Design review of a minibinder against yeast YIL168W

The target is YIL168W, a putative truncated L-serine dehydratase from Saccharomyces cerevisiae.

Target sequence: MEMTYYEKTPLIRQFLNNGKTNSWFYVKHEMLQPGGSFKSRGIGHLIRKSNEEALSEGSGKLAVFSSSGGNAGLAAATACRSMALNCSVVVPKTTKPRMVKKIQSAGAKVIIHGDHWGEADEYLRHE

Starting binder, 63 residues: EEREAEASLFSPDPGGERVRATVRVRKRRVGGRRALFISFFASSEEAERFFSFLARILSSLFQ

Predicted starting complex, target first:
């Protein structure tokens, strides 16, 4: 197992815990092009695949929870609405009211908790 | 059963910021239903732009 330590070159460290292996590794990425905040293709794919797995197992529709108060939370809420899934987003108290309204308008339940993202994320982890 | 994956973007920043963004995904059962927990952190609005990229990487690894 190798820790990422190249501070001057963008690296992505990946951790996988699926009950078989616990390992850290990194992948050097020489080109990083964000798809923009409104492009939720990555999160949408993840949610869709996870819901397909849940349905194929007979577990019912996927329930989605997110600890993100920005455009990432909005993207998750938007993807969930397009798939008729329940979505809850936990945001810190410092989240701008306009962003909270956007997430609510996308159909997600918004839970305000904590002063920082870390506290909002801890709330989600305990639940 | 619970499964977890995480992808983090690190930047060579002389200002001391090492983690620019991270996405963590947990899959677990809650009350007999499958639940997906998505945590996203970004150190700035610029780093937030990498969210979709990091999530795509996690999606391919988590399967």
């Amino acid at each position: 197992m190798e820790m990422t330590y190249y501070e001057k070159t963008p690296l992505i460290r990946q951790f996988l815990n699926n009950g078989k292996t616990n390992s850290w590794f990194y992948v050097k990425h020489e080109m990083l092009q964000p798809g923009g905040s409104f492009k939720s293709r990555g999160i949408g794919h993840l949610i869709r695949k996870s819901n397909e797995e849940a349905l194929s197992e007979g577990s019912g529709k996927l329930a989605v929870f997110s600890s993100s108060g920005g455009n990432a939370g909005l993207a998750a809420a938007t993807a969930c609405r397009s798939m008729a899934l329940n979505c809850s987003v936990v945001v810190p108290k410092t989240t701008k009211p306009r962003m909270v309204k956007k997430i609510q308008s996308a159909g997600a339940k918004v839970i305000i908790h904590g002063d920082h993202w870390g506290e909002a994320d801890e709330y989600l982890r305990h639940e | 059963e619970e499964r977890e994956a995480e992808a983090s973007l690190f930047s060579p920043d002389p200002g001391g910021e090492r983690v620019r963004a991270t996405v963590r995904v947990r899959k677990r059962r809650v009350g007999g239903r499958r639940a997906l927990f998505i945590s996203f952190f970004a150190s700035s609005e610029e780093a937030e732009r990498f969210f979709s990229f990091l999530a795509r990487i996690l999606s391919s690894l988590f399967q």

The site centres on a target strand, Ala63 to Ser67, which pairs with the binder's third strand. Beside it lie a target helix bearing Ile43, Leu46 and Ile47, and another bearing Trp117, Asp121 and Leu124. All structures and effects described here come from comparing computed models, and none is measured.

1. F50L, in the binder helix, leaves predicted binding essentially unchanged. Phe50 rests against target Leu32, whereas leucine finds no stable partner and the binder shifts. The ring appears dispensable, but the starting design remains the incumbent.

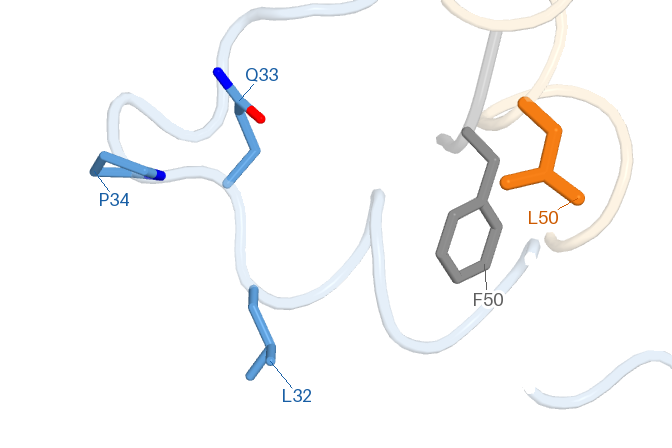
F50L near target Leu32, Gln33 and Pro34, with the old side chain gray, the new one orange and target residues blue. Dashes in these pictures mark polar contacts in a single prediction; the description keeps to bonds found in a majority of the models.

2. S59E, further along the helix, brings neither a predicted gain nor a loss and is dropped. Serine touches target Leu46; glutamate also reaches Lys49 and hydrogen-bonds to His45. Packing against target Ile43 and Ile12 is lost elsewhere, which may offset these additions.

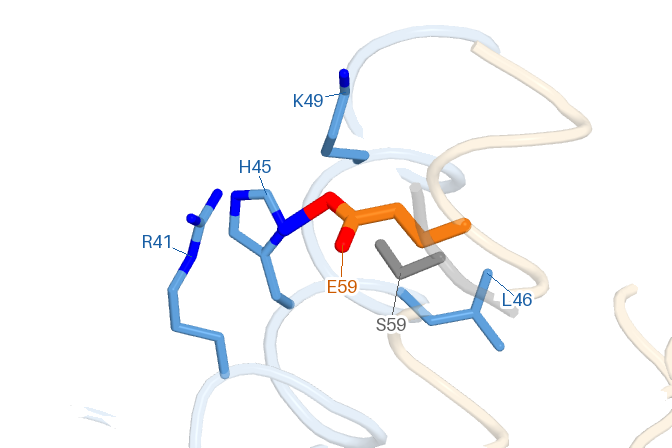
S59E with target Arg41, His45, Leu46 and Lys49.

3. E6N, in the first strand, gives a predicted loss and is rejected. Glu6 only grazes target Arg13, Gln14 and Phe15, yet the variant cannot be placed reliably. Such faint contacts do not explain the result.

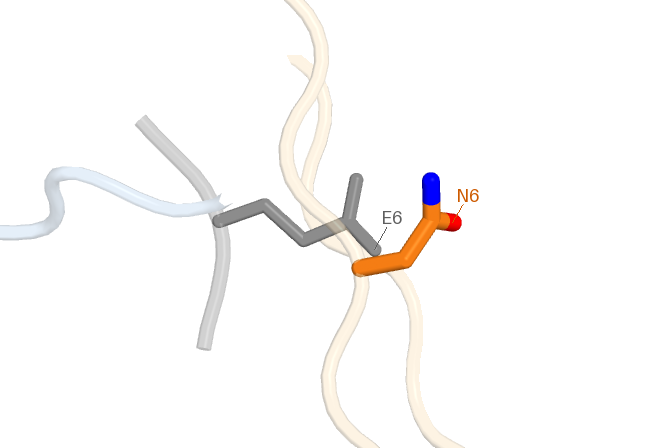
E6N, with the old binder laid onto the new pose and no target residue near enough to draw.

4. I38L, in the third strand, yields a predicted gain and becomes the incumbent. Leucine preserves the backbone pairing with target Phe65 and Ser67 and the contact with Ile47, while its side chain trades Ile43 for Ser66. Binder Phe40 now meets target Ile43 and pairs with Ser67. Moving the side-chain branch away from the backbone may let the strand seat better.

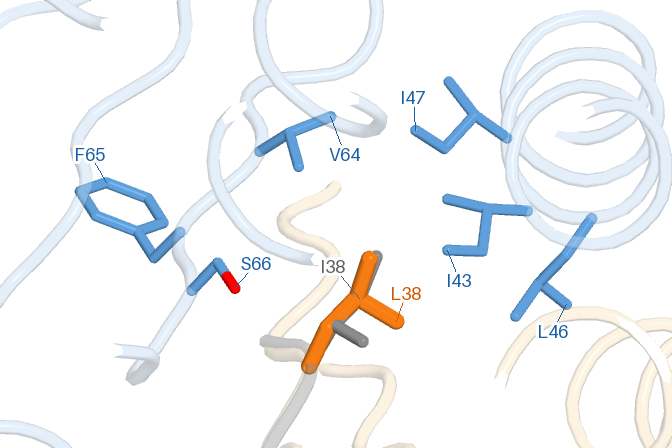
I38L among target Ile43, Leu46, Ile47, Val64, Phe65 and Ser66.

5. A predicted loss follows S8F, in the first strand, so serine stays. Ser8 pairs through its backbone with target Arg13; with phenylalanine, the binder's placement becomes uncertain. The large ring may be hard to accommodate there.

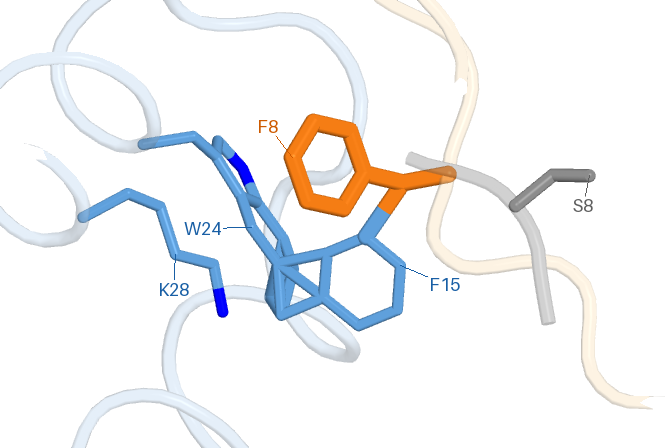
S8F near target Phe15, Trp24 and Lys28, with the old binder laid onto the new pose.

6. P12I, V25I and I57F together leave the prediction level and are not kept. In the loop, Ile12 has the amide hydrogen that proline lacks, and pairs with target Tyr6. Second-strand Ile25 closes on target Leu46, and helical Phe57 adds target Ile12 and Val27 to its His29 contact. Lost first-strand pairing with target Leu11 and Arg13 may cancel any benefit.

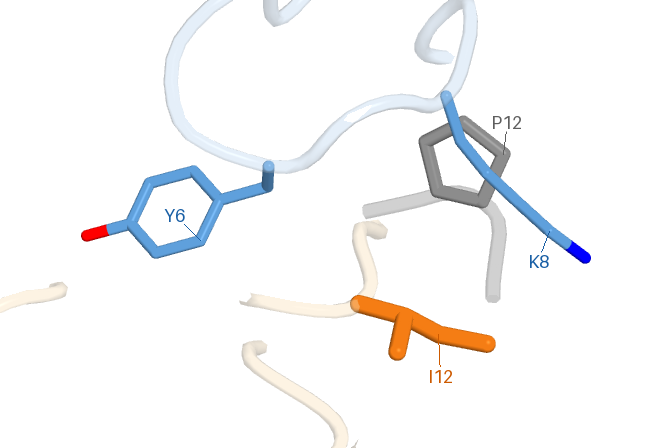
P12I beside target Tyr6 and Lys8, with the old binder laid onto the new pose.

7. F37M, in the third strand, makes no clear predicted difference, and the incumbent stands. Methionine retains the contact with target Phe65 but gives up Leu124. The pose shifts and the first strand finds other partners, so the ring seems unnecessary.

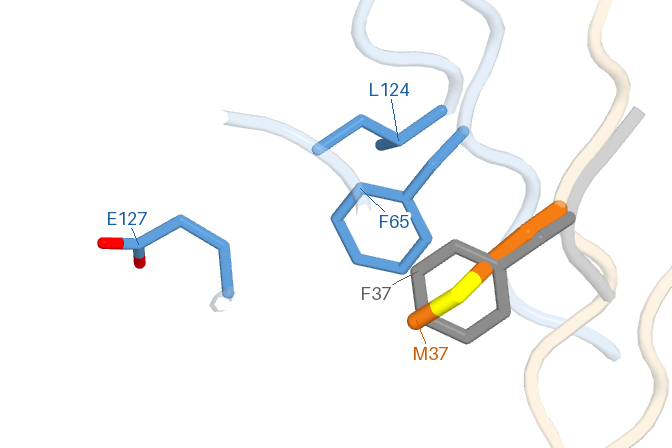
F37M with target Phe65, Leu124 and Glu127.

8. P12T, L38Q and S39Y cause a large predicted loss and are discarded. In the incumbent, Pro12 touches target Lys8 and Thr9, Leu38 lies against target Ile47, and Ser39 contacts target Trp117 and hydrogen-bonds to Asp121. The variant has no dependable pose. A polar amide in a hydrophobic spot or a bulky tyrosine could disrupt the third strand, but neither is tested alone.

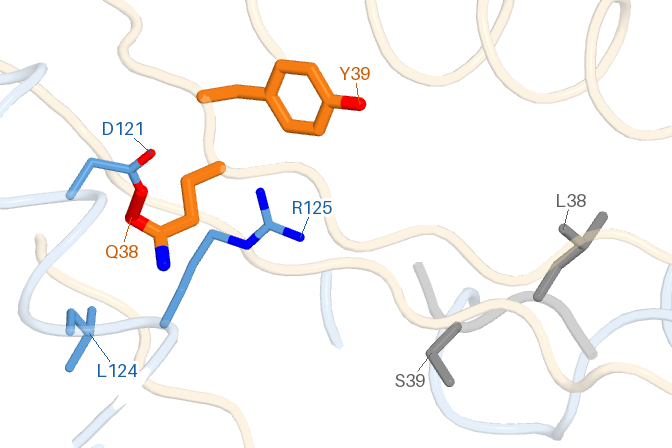
L38Q and S39Y with target Asp121, Leu124 and Arg125, the old binder laid onto the new pose.

9. With G32T, A35M and F37I, predicted binding holds steady, and none is adopted. Loop residue 32 stays at the fringe, near target Ser59. Met35 meets target Phe65 as alanine does, and Ile37 keeps both target Phe65 and Leu124. Reshaping these hydrophobic side chains apparently adds little.

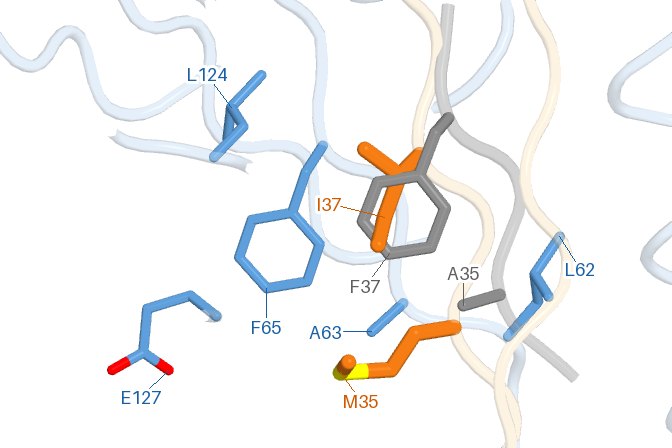
F37I and A35M near target Leu62, Ala63, Phe65, Leu124 and Glu127.

10. F37D produces a predicted gain and is carried forward. Aspartate leaves target Phe65 but stays against Leu124. Elsewhere, binder Ser39 recovers a hydrogen bond to target Ser67, and binder Glu4 forms a salt bridge with target Arg125. Since methionine and isoleucine show no advantage, a smaller polar residue may let its neighbours settle.

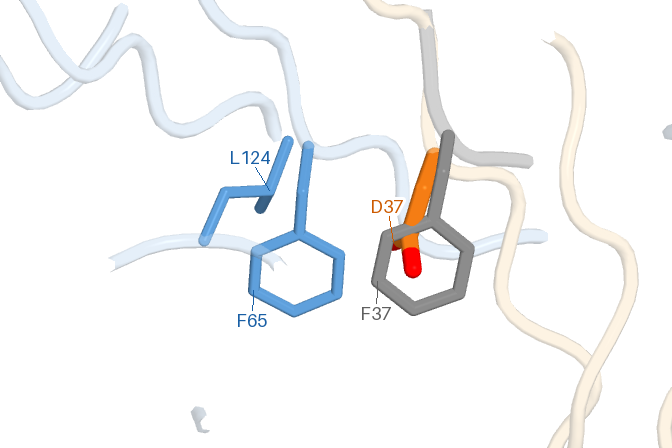
F37D beside target Phe65 and Leu124.

11. D37S is neutral in the prediction, so Asp37 remains. Serine only brushes target Phe65 and Leu124, where aspartate leans on Leu124. This suggests that small size or polarity matters more here than negative charge.

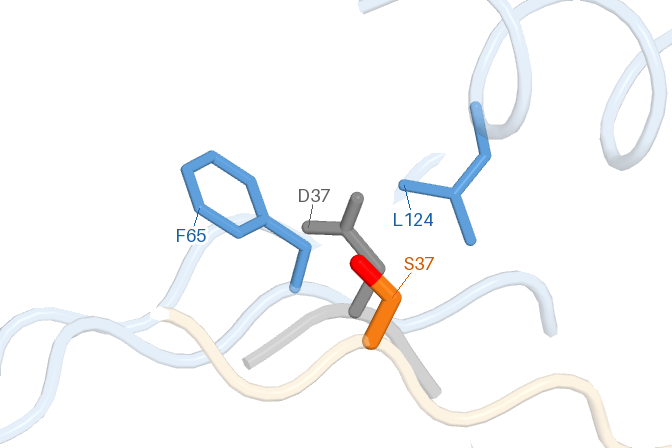
D37S beside target Phe65 and Leu124.

12. L36V, L38I and R56P amount to no predicted change and are set aside. Val36 exchanges target Ile47 and Ser50 for Val64, Ile38 adds target Leu46, and helical Pro56 adds target Gly42. The pose moves, but backbone pairing at 36 and 38 survives, perhaps explaining the tolerance. Leucine's earlier advantage at 38 may depend on its neighbours.

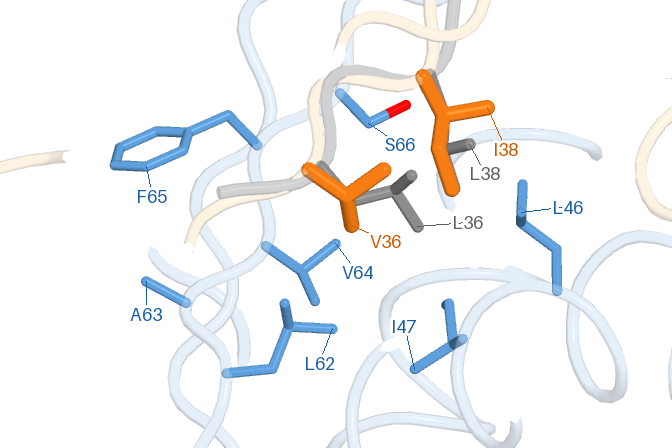
L38I and L36V with target Leu46, Ile47 and Leu62 through Ser66.

13. A35R and S52D bring a predicted gain, making this variant the incumbent. Arg35 keeps alanine's contact with target Phe65 and reaches the Leu124 backbone with a hydrogen bond. In the binder helix, Asp52 retains serine's bond to the target Gly42 backbone, adds one to Ile43 and touches Arg41. A carboxylate suits the free amides at the start of a helix, but the pose also shifts, and neither mutation can be credited alone.

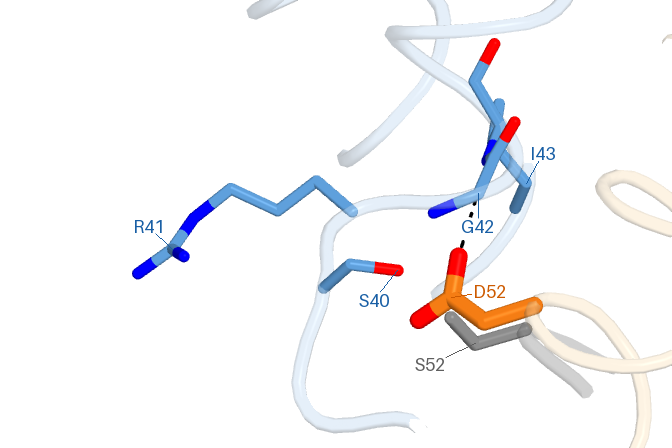
S52D with target Ser40, Arg41, Gly42 and Ile43.

14. S8T, S59A and S60R give a slight predicted gain, and all are kept. Ala59 stays on target Leu46 without serine's hydrogen bond to His45, while binder Thr8 and Arg60 have no lasting contact. The contacts offer little explanation, though alanine and arginine may stabilize the binder helix.

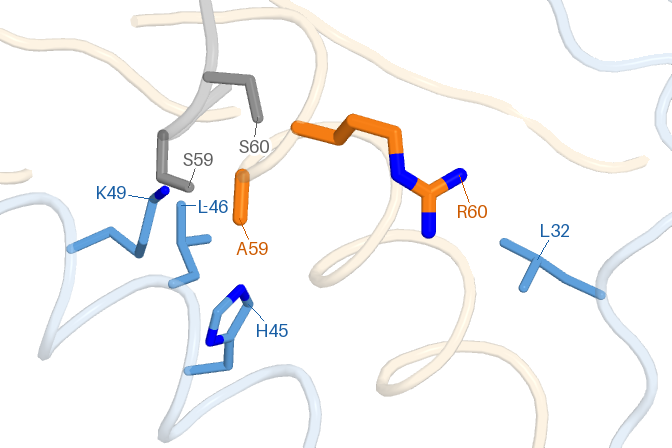
S59A and S60R with target Leu32, His45, Leu46 and Lys49.

15. The helix mutations R49L, R56Y and L61Q leave predicted binding about where it is and are not retained. Tyr56 lies against target Phe38 and His45 in place of Gly42. Binder residue 49 stays unengaged, and Gln61 merely skims target Gln14. Binder Arg29 loses its salt bridge to target Glu57, possibly balancing the new packing.

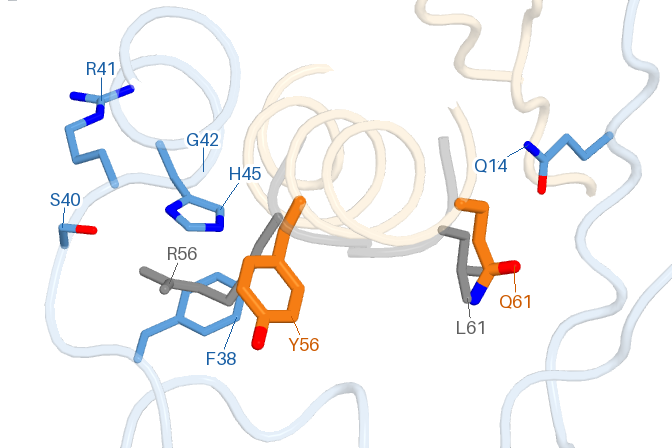
R56Y and L61Q near target Gln14, Phe38, Gly42 and His45.

16. F10Q and K27H result in a predicted loss, and the incumbent stays. Gln10 pairs with the target Arg13 backbone, where phenylalanine has no regular partner. His27 hydrogen-bonds to target Ser50 but forfeits lysine's salt bridge to Glu53. As the pose shifts, binder Arg29 also loses target Glu57 and Ser59. The lost charge pairs are a plausible cause, though the mutations are not separated.

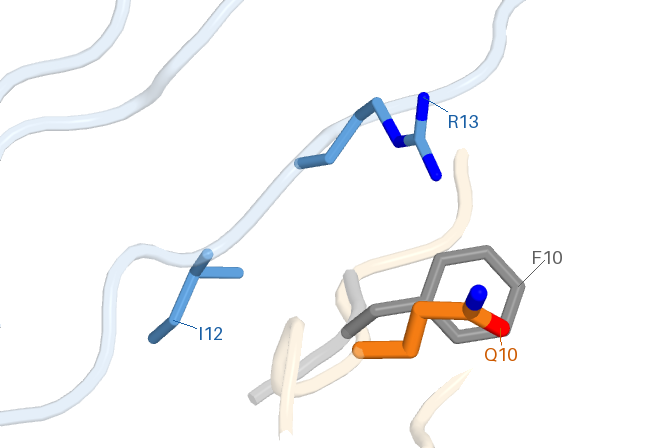
F10Q near target Ile12 and Arg13, with the old binder laid onto the new pose.

The best design overall is variant 14, a large predicted gain over the start. It carries S8T, A35R, F37D, I38L, S52D, S59A and S60R, and its interface is modelled with confidence.

Final sequence: EEREAEATLFSPDPGGERVRATVRVRKRRVGGRRRLDLSFFASSEEAERFFDFLARILARLFQ

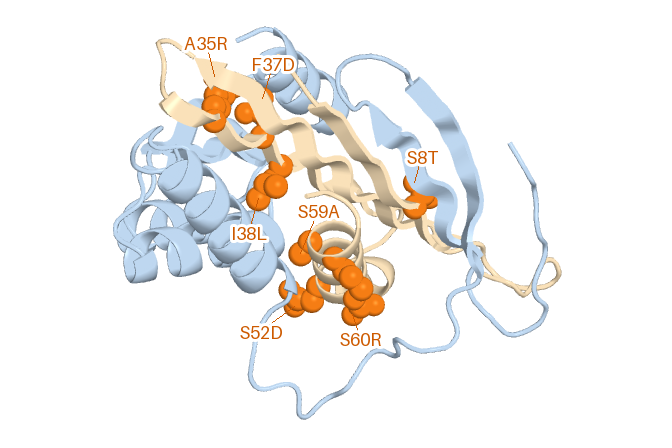
The whole final complex, with the target pale blue, the binder pale orange and side chains that differ from the start as orange spheres.

The predictions favor a binder whose third strand pairs with target Ala63, Phe65 and Ser67. Hydrophobic Leu36, Leu38 and Phe40 on that strand cover target Ile47, Ile43 and Ala72, while binder Ser39 and Phe41 meet target Asp121 and Trp117 respectively. Binder position 37 does best small and polar. Arg35 and Asp52, favored as a pair, bond to the target backbone, and alanines at 55 and 59 suffice against target Leu46. Basic binder residues at 24, 27, 29 and 34 complement target Asp121, Glu53 and Glu57.

The models argue against combining glutamine at 38 with tyrosine at 39 and, tentatively, against giving up the second strand's salt bridges. Extra hydrophobic bulk at 35, 56 or 57 shows no benefit in the combinations tried. The first strand changes partners readily, yet asparagine at 6 and phenylalanine at 8 each bring a predicted loss and are best avoided.